Changing a minibinder against a PTS EIIB type-2 domain-containing protein

The target is a PTS EIIB type-2 domain-containing protein.

Target sequence: MKVLVCCANGAGTSMFMAQKVKQALKDLNIEAEVKHTSLSEGKNTSRNYDLVVCSTAFEKNFEDVKKLGVKVIGIRNILSVDEIKMKASEAGL

Starting binder sequence: SREDRNLLAKIRRAENRQAIKDKDIPMIEDLVPEQEAQVEFVPQIAKMLKTLKIVLKKLKAAA

Structure prediction before any mutation:
């Protein structure tokens, strides 16, 4: 499974969030390749992924790729591995 | 955890400083709503977010 983590800045916060996503998916026994990028780059490349994880602030920015079959998860508390696990389960992963 | 909150605040401070140095209006326009969503969980970013909003206004007025 290919996962893209998008934050405003593609290096700092997206890397932090990607580590939380990796842990959550490992806890769910889901094998995944997790990448992180900026919001601007992610909007252009997200169609190449199975899952997009972002802040709830940016969830609507990915509505178009949902129509292409890409799953999109908005996380309210990006510090929470438990929230990521819950929303991944809710999305059918 | 307190360690995660401290690390995120450190990262946010660095991101804000770089975007301000670069006068990167589109980046700052993305950083603001992202940080607004996070301030309830990471209160340490409240002051730097206020500064970021002030800088954004100044940059847009100068453009």
């Amino acid at each position: 499974m290919k996962v893209l983590v998008c934050c405003a800045n593609g290096a700092g916060t997206s890397m932090f969030m990607a580590q939380k996503v990796k842990q959550a998916l490992k806890d769910l026994n889901i094998e995944a390749e997790v990448k992180h990028t900026s919001l601007s780059e992610g909007k252009n490349t997200s169609r190449n992924y199975d899952l997009v994880v972002c802040s709830t602030a940016f969830e609507k920015n990915f509505e178009d790729v949902k129509k292409l079959g890409v799953k999109v998860i908005g996380i309210r508390n990006i510090l929470s591995v438990d929230e990521i696990k819950m929303k991944a389960s809710e999305a059918g992963l | 955890s307190r360690e995660d909150r401290n690390l995120l605040a450190k990262i946010r401070r660095a991101e804000n400083r770089q975007a301000i140095k670069d006068k990167d209006i589109p980046m700052i326009e993305d950083l603001v709503p992202e940080q607004e969503a996070q301030v309830e969980f990471v209160p340490q970013i409240a002051k730097m977010l206020k500064t970021l909003k002030i800088v954004l206004k100044k940059l847009k007025a100068a453009a």

All structures and binding outcomes described here are computed predictions, not measurements.

1. What happens when the starting binder takes p.Ile11Val in helix 1, p.Glu34Phe in helix 2 and p.Val42Leu in a loop? Result: Predicted affinity is far lower, and the starting design remains the current lead. Originally, Ile11 rests against target Gly12 and Phe16, while Glu34 hydrogen-bonds to the backbone of target Ala8. Phenylalanine cannot make that bond, which may matter, but the new design cannot be placed reliably on the target, so its contacts are unknown.

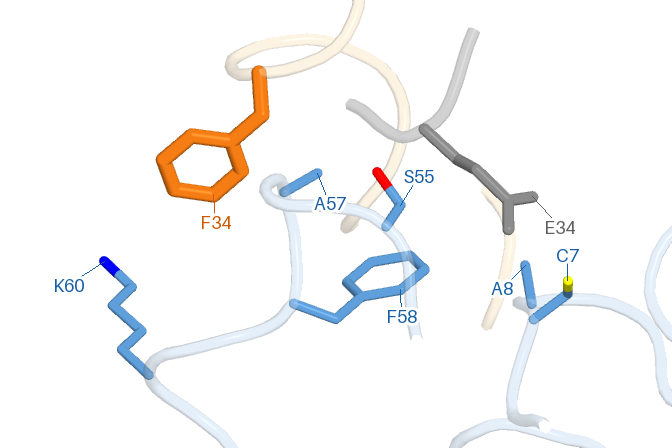
The change p.Glu34Phe is overlaid on the earlier pose near target Cys7, Ala8 and Phe58, with the old side chain gray, the new one orange and target residues blue. Dashes in these pictures mark polar contacts in a single prediction; only those that persist from model to model count as bonds in the text.

2. How does the binder respond to p.Asp4Tyr and p.Glu15His, both in helix 1? Result: The design has much lower predicted affinity and no dependable bound structure. In the current lead, Asp4 forms a salt bridge with target Lys20, and Glu15 hydrogen-bonds to the backbone and side chain of target Thr13. Each change removes a carboxylate from a polar partner, so either could be responsible.

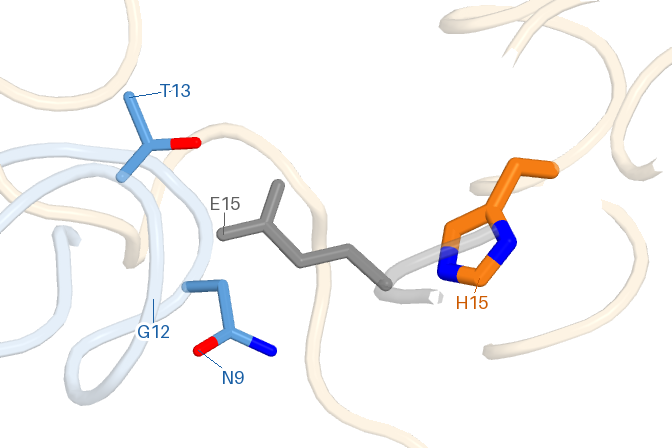
The change p.Glu15His is laid onto the earlier pose beside target Asn9, Gly12 and Thr13.

3. What do methionines do in helices 1 and 2, through p.Asp4Met and p.Leu31Met? Result: Predicted affinity is far lower, and the binder's placement is uncertain. Methionine keeps the nonpolar character of Leu31, which lies against target Ala8, but cannot replace the charge that pairs Asp4 with target Lys20. Chemistry makes position 4 the stronger suspect, though this design does not separate the two.

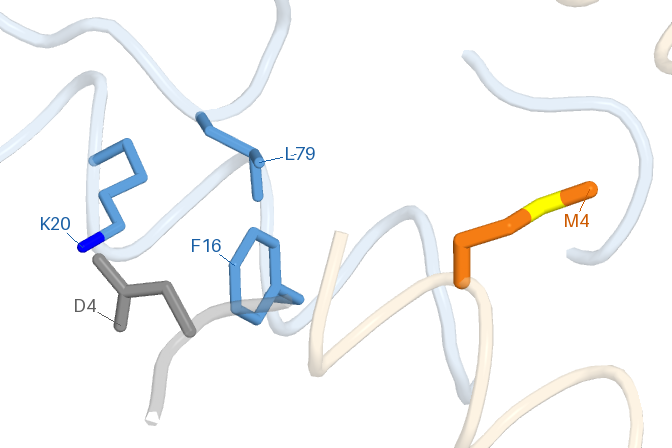
The change p.Asp4Met is overlaid on the earlier pose near target Phe16, Lys20 and Leu79.

4. What follows from p.Leu31Asn and p.Glu40Asn in helix 2? Result: This pair gives much lower predicted affinity, with no trustworthy model of the complex. It removes both the leucine that touches target Ala8 and the glutamate that forms a salt bridge with target Arg76. Asparagine also favors helices less than either, so the binder's own shape may suffer.

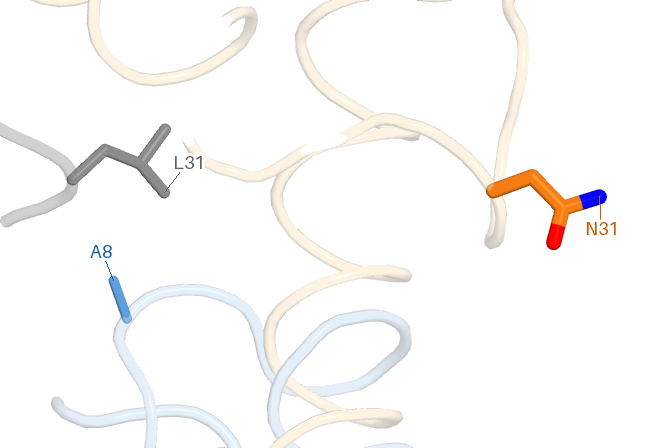
The change p.Leu31Asn is superimposed on the earlier pose next to target Ala8.

5. How does helix 1 take p.Ile11Val together with p.Ala14Lys? Result: Predicted affinity is about the same, and the current lead stays. The shorter Val11 still meets target Gly12 but no longer reaches Phe16, while binder Asp4 gains contact with target Leu79. Position 14 has no lasting target contact in either form. Since valine is tolerated here, the drop in design 1 more likely comes from position 34 or 42.

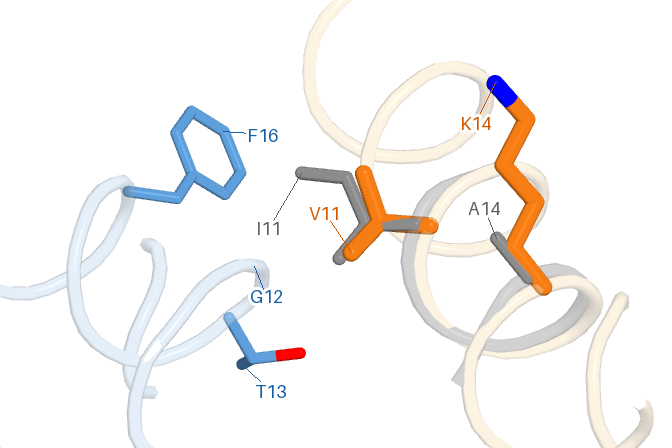
The changes p.Ile11Val and p.Ala14Lys appear with target Gly12, Thr13 and Phe16.

6. What is the effect of p.Glu3Pro in helix 1, with p.Asp30Leu and p.Pro33Ala in helix 2? Result: Predicted affinity is higher, and this design becomes the current lead. Leu30 keeps the aspartate's contacts with target Ala8 and Leu39 and adds Phe58, a nonpolar patch that plausibly suits leucine better than a charge. Ala33 only grazes the target, as proline does, but may steady the helix, and Pro3 makes no regular contact. Binder Arg5 and Val42 also settle against target Leu79. The gain cannot be assigned to any single change.

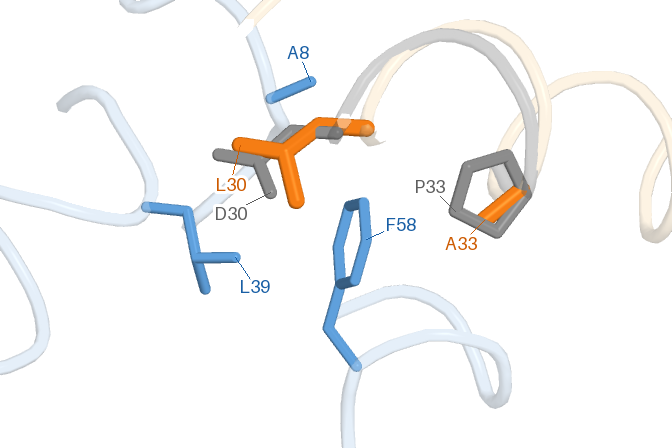
The changes p.Asp30Leu and p.Pro33Ala are shown with target Ala8, Leu39 and Phe58.

7. What comes of p.Arg5Leu in helix 1 and p.Phe41Trp in helix 2? Result: Against the current lead, predicted affinity is lower. Both positions keep their partners, target Leu79 for position 5 and target Arg76 and Asn77 for position 41. Binder Val42 loses its contact with Leu79, perhaps displaced by the larger ring next door, but the contacts offer no clear explanation.

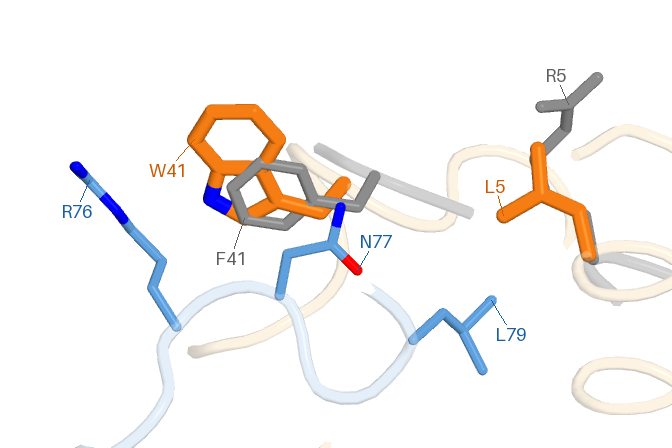
The changes p.Phe41Trp and p.Arg5Leu appear with target Arg76, Asn77 and Leu79.

8. How does a design fare with p.Leu7Tyr and p.Glu15Leu in helix 1, plus p.Leu30Ile in helix 2? Result: Its predicted affinity is far lower. Tyr7 still lies on target Phe16, and Ile30 covers the same patch as leucine. Leu15 stays against target Asn9 but cannot make the glutamate's hydrogen bonds to Thr13, which seems the likeliest cost. Binder Arg12 also loses its bond to Thr13, while Ile11 and Met27 part from target Phe16 and Ala8, respectively.

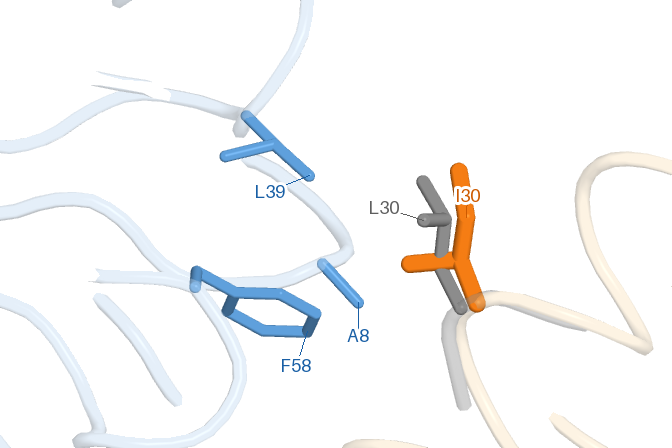
The change p.Leu30Ile is shown beside target Ala8, Leu39 and Phe58.

9. What if helix 1 receives p.Arg12Pro and the loop receives p.Val42Tyr? Result: Predicted affinity is much lower, and no reliable binding arrangement emerges. In the current lead, Arg12 hydrogen-bonds to target Thr13 and Val42 touches target Leu79. A proline well inside the helix could distort the segment carrying binder Ile11 and Glu15, although the bulk of tyrosine may also contribute.

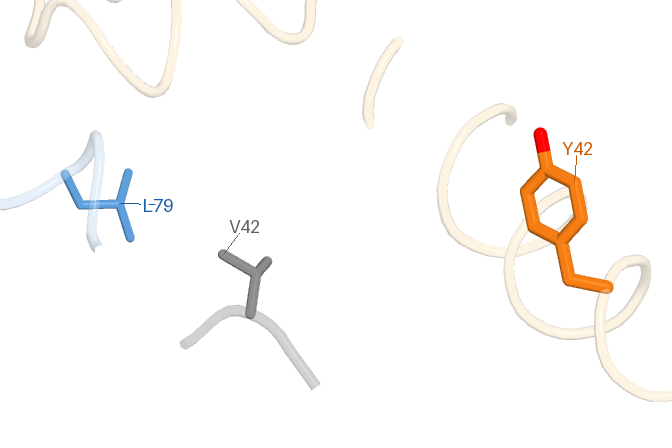
The change p.Val42Tyr is laid onto the earlier pose near target Leu79.

10. Where do p.Leu7Ile in helix 1 and p.Val42Gly in the loop leave the binder? Result: Predicted affinity is essentially unchanged, so neither change is kept. Ile7 maintains the contact with target Phe16, whereas Gly42 gives up target Leu79. Binder Arg12 lets go of target Thr13 as Glu15 nestles against it and gains a hydrogen bond to the backbone of target Gly12. The contacts of binder positions 12 and 42 therefore look replaceable.

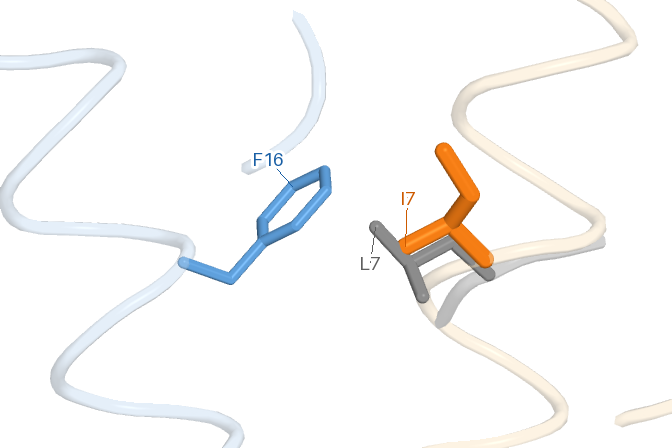
The change p.Leu7Ile is shown next to target Phe16.

11. What happens with p.Asp4Pro and p.Leu7Ile in helix 1, alongside p.Glu34Asn in helix 2? Result: The combination has far lower predicted affinity, and its position on the target is unresolved. Ile7 is tolerated in design 10, which points to the other changes. Proline cannot form the salt bridge to target Lys20, and asparagine, shorter than glutamate and uncharged, may miss the backbone of target Ala8.

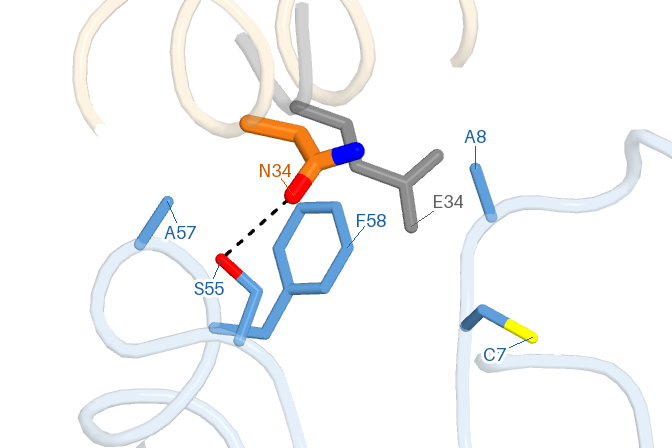
The change p.Glu34Asn appears with target Cys7, Ala8 and Phe58.

12. How does helix 2 accommodate p.Leu30Met and p.Phe41Val? Result: Predicted affinity holds roughly level, and the current lead is retained. Met30 touches target Ala8 and Leu39 but not Phe58, suggesting that nonpolar character matters more here than reaching that ring. Val41 still meets target Arg76 and Asn77, so an aromatic side chain seems optional. Elsewhere, binder Glu15 gains packing against target Thr13, and binder Gln38 loses it against target Ile78.

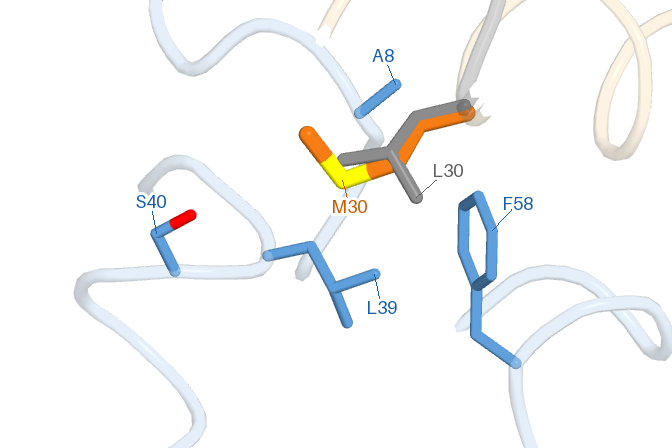
The change p.Leu30Met is shown with target Ala8, Leu39, Ser40 and Phe58.

13. What about p.Leu31Val and p.Phe41Met in the same helix? Result: This design comes out lower in predicted affinity. Met41 preserves the contacts with target Arg76 and Asn77, but Val31 only brushes target Ala8, where leucine sits snugly. Valine is shorter and branches close to the backbone, which may fit this helical site poorly. Binder Arg12 and Glu15 shift as in design 10, and binder Ala37 picks up target Ala57.

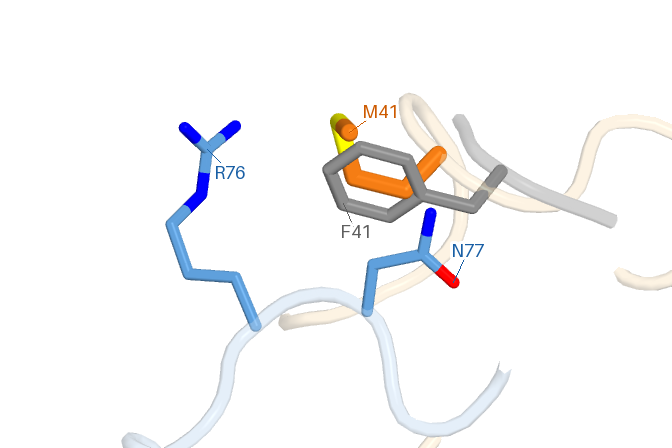
The change p.Phe41Met appears beside target Arg76 and Asn77.

14. What do p.Leu7Gln in helix 1 and p.Lys47Asp in helix 3 bring? Result: The design has higher predicted affinity and takes over as the current lead. Gln7 lies against target Phe16 just as leucine does, and position 47 has no persistent target contact before or after. Target Leu79 gains binder Asp4 as a neighbor and loses Val42. These small shifts do not explain the gain, though altered surface polarity or charge might.

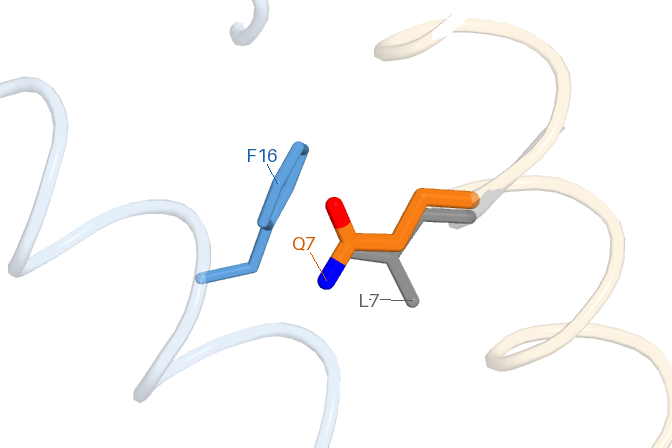
The change p.Leu7Gln is shown beside target Phe16.

15. How do p.Leu31Met and p.Phe41Met behave together in helix 2? Result: There is little difference in predicted affinity, and the changes are not carried forward. Met41 again meets target Arg76 and Asn77, while Met31 only skims target Ala8 and Asn9. Binder Leu30 loses Ala8, and Glu15 bonds to the backbone of target Gly12. This tolerance shifts suspicion toward Met4 in design 3 and Val31 in design 13. Because methionine also loosens the Ala8 contact, valine's weaker helix preference may be the better explanation there.

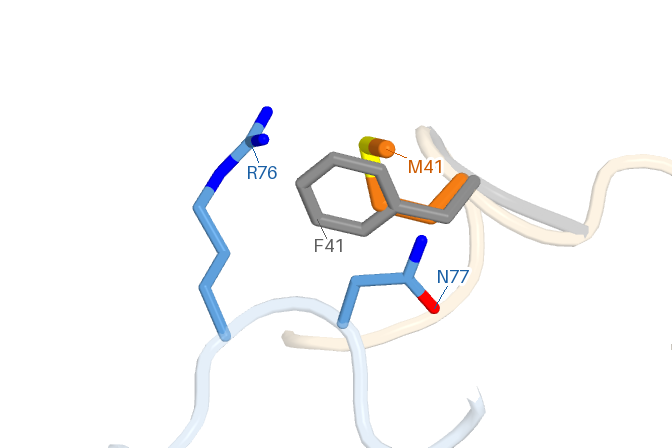
The change p.Phe41Met is drawn with target Arg76 and Asn77.

16. What is the outcome of p.Lys10Ala in helix 1 and p.Gln35Asn in helix 2? Result: Predicted affinity is far lower, and the complex cannot be modelled with confidence. Neither original residue has a stable contact with the target, so the interface does not account for this. They may help maintain the binder's fold, a reminder that positions without target contacts are not automatically free to change.

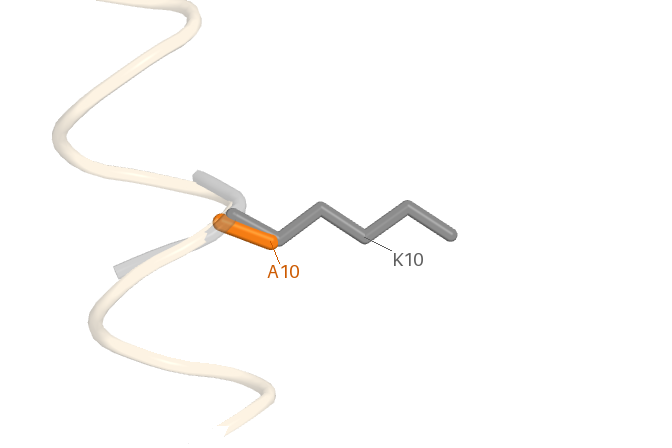
The change p.Lys10Ala is shown with no target residue close enough to draw.

17. How does the current lead respond to p.Arg12Met in helix 1 and p.Ile28Val in helix 2? Result: Predicted affinity is higher, making this design the current lead. Met12 gives up the hydrogen bond to target Thr13 and only lightly touches Thr13 and Ile78, while position 28 remains without steady contact. Binder Glu15 gains a hydrogen bond to the target backbone at Gly12, as does Gln38 at Arg76 and Ile78. These bonds may outweigh the packing lost between binder Asp4, Ile11 and Glu34 and target Leu79, Thr13 and Cys7, respectively. Neither change is tested alone.

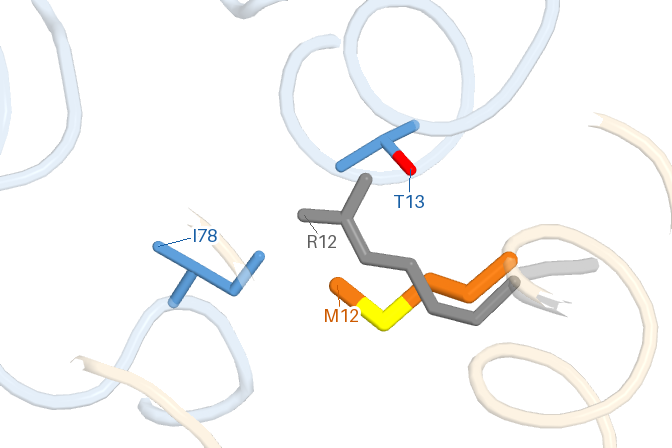
The change p.Arg12Met appears with target Thr13 and Ile78.

18. What happens when p.Met12Ser in helix 1 accompanies p.Glu34Trp in helix 2? Result: The pair yields lower predicted affinity. Ser12, like methionine, only grazes target Thr13. Trp34 spreads across target Cys7, Thr13, Phe58 and Ile78 but lacks the glutamate's hydrogen bond to the Ala8 backbone. Binder Leu31 and Val42 lose target Ala8 and Leu79, although Ile11 regains Thr13. Broader packing may be a poor trade for a well-placed hydrogen bond.

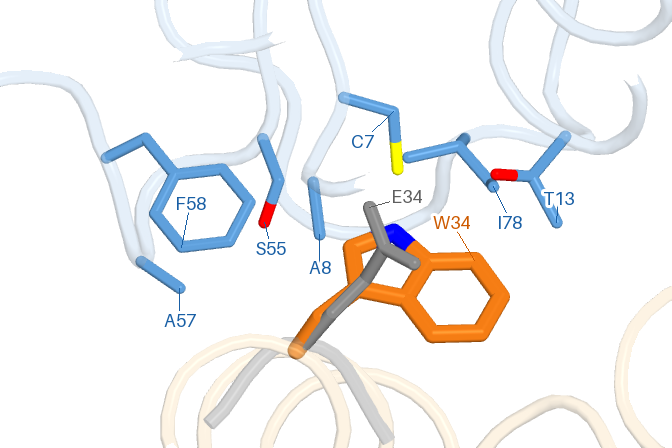
The change p.Glu34Trp is shown among target Cys7, Ala8, Thr13, Phe58 and Ile78.

19. What do p.Glu34Asp in helix 2 and p.Val42Ile in the loop do? Result: Predicted affinity is lower, and the current lead stands. Ile42 touches target Leu79, as valine does in the current lead. Asp34 keeps the charge and the contact with target Phe58 but loses the hydrogen bond to target Ala8, and binder Leu31 leaves Ala8 too. Aspartate is one carbon shorter, which suggests that position 34 needs reach as well as an acidic group.

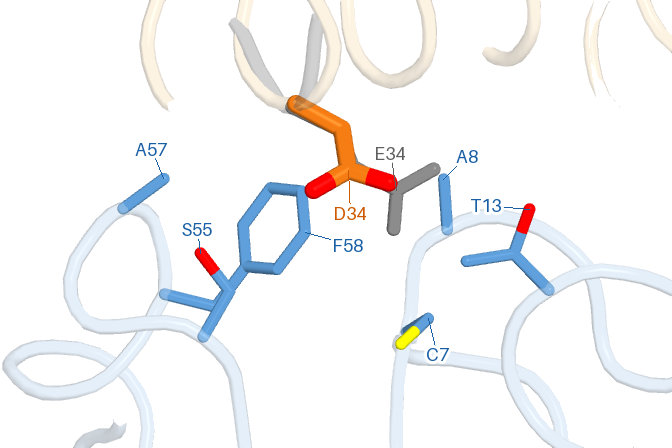
The change p.Glu34Asp is shown among target Cys7, Ala8, Thr13 and Phe58.

The best design overall is design 17, whose predicted affinity is far higher than that of the starting binder and whose interface is modelled with confidence. It carries p.Glu3Pro, p.Leu7Gln, p.Arg12Met, p.Ile28Val, p.Asp30Leu, p.Pro33Ala and p.Lys47Asp.

Final binder sequence: SRPDRNQLAKIMRAENRQAIKDKDIPMVELLVAEQEAQVEFVPQIADMLKTLKIVLKKLKAAA

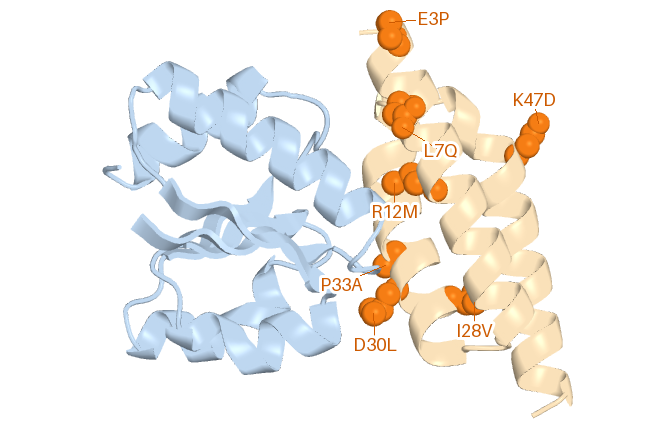
The whole final complex has the target in pale blue and the binder in pale orange, with side chains that differ from the start as orange spheres.

Against this target, the predictions favor precisely placed polar groups on binder helices 1 and 2. Glutamate at position 15 hydrogen-bonds to target Gly12 and Thr13, glutamate at 34 reaches the backbone of target Ala8, and aspartate at 4 pairs with target Lys20. Every design replacing one of these has lower predicted affinity, though always alongside other changes. Binder Gln38 adds bonds to the backbone of target Arg76 and Ile78, and binder Glu40 forms a salt bridge with Arg76.

Around these groups, the predictions favor nonpolar packing: binder Leu8 and Ile11 against target Phe16, binder Met27 against target Ala8 and Asn9, and leucine or methionine at binder positions 30 and 31. Binder position 41 accepts phenylalanine, valine or methionine, position 7 accepts glutamine, leucine or isoleucine, and position 12 needs no hydrogen bond of its own. The predictions argue against removing or shortening the acidic anchors and, more tentatively, against tryptophan at 41, valine at 31, and proline or asparagine within the contacting helices.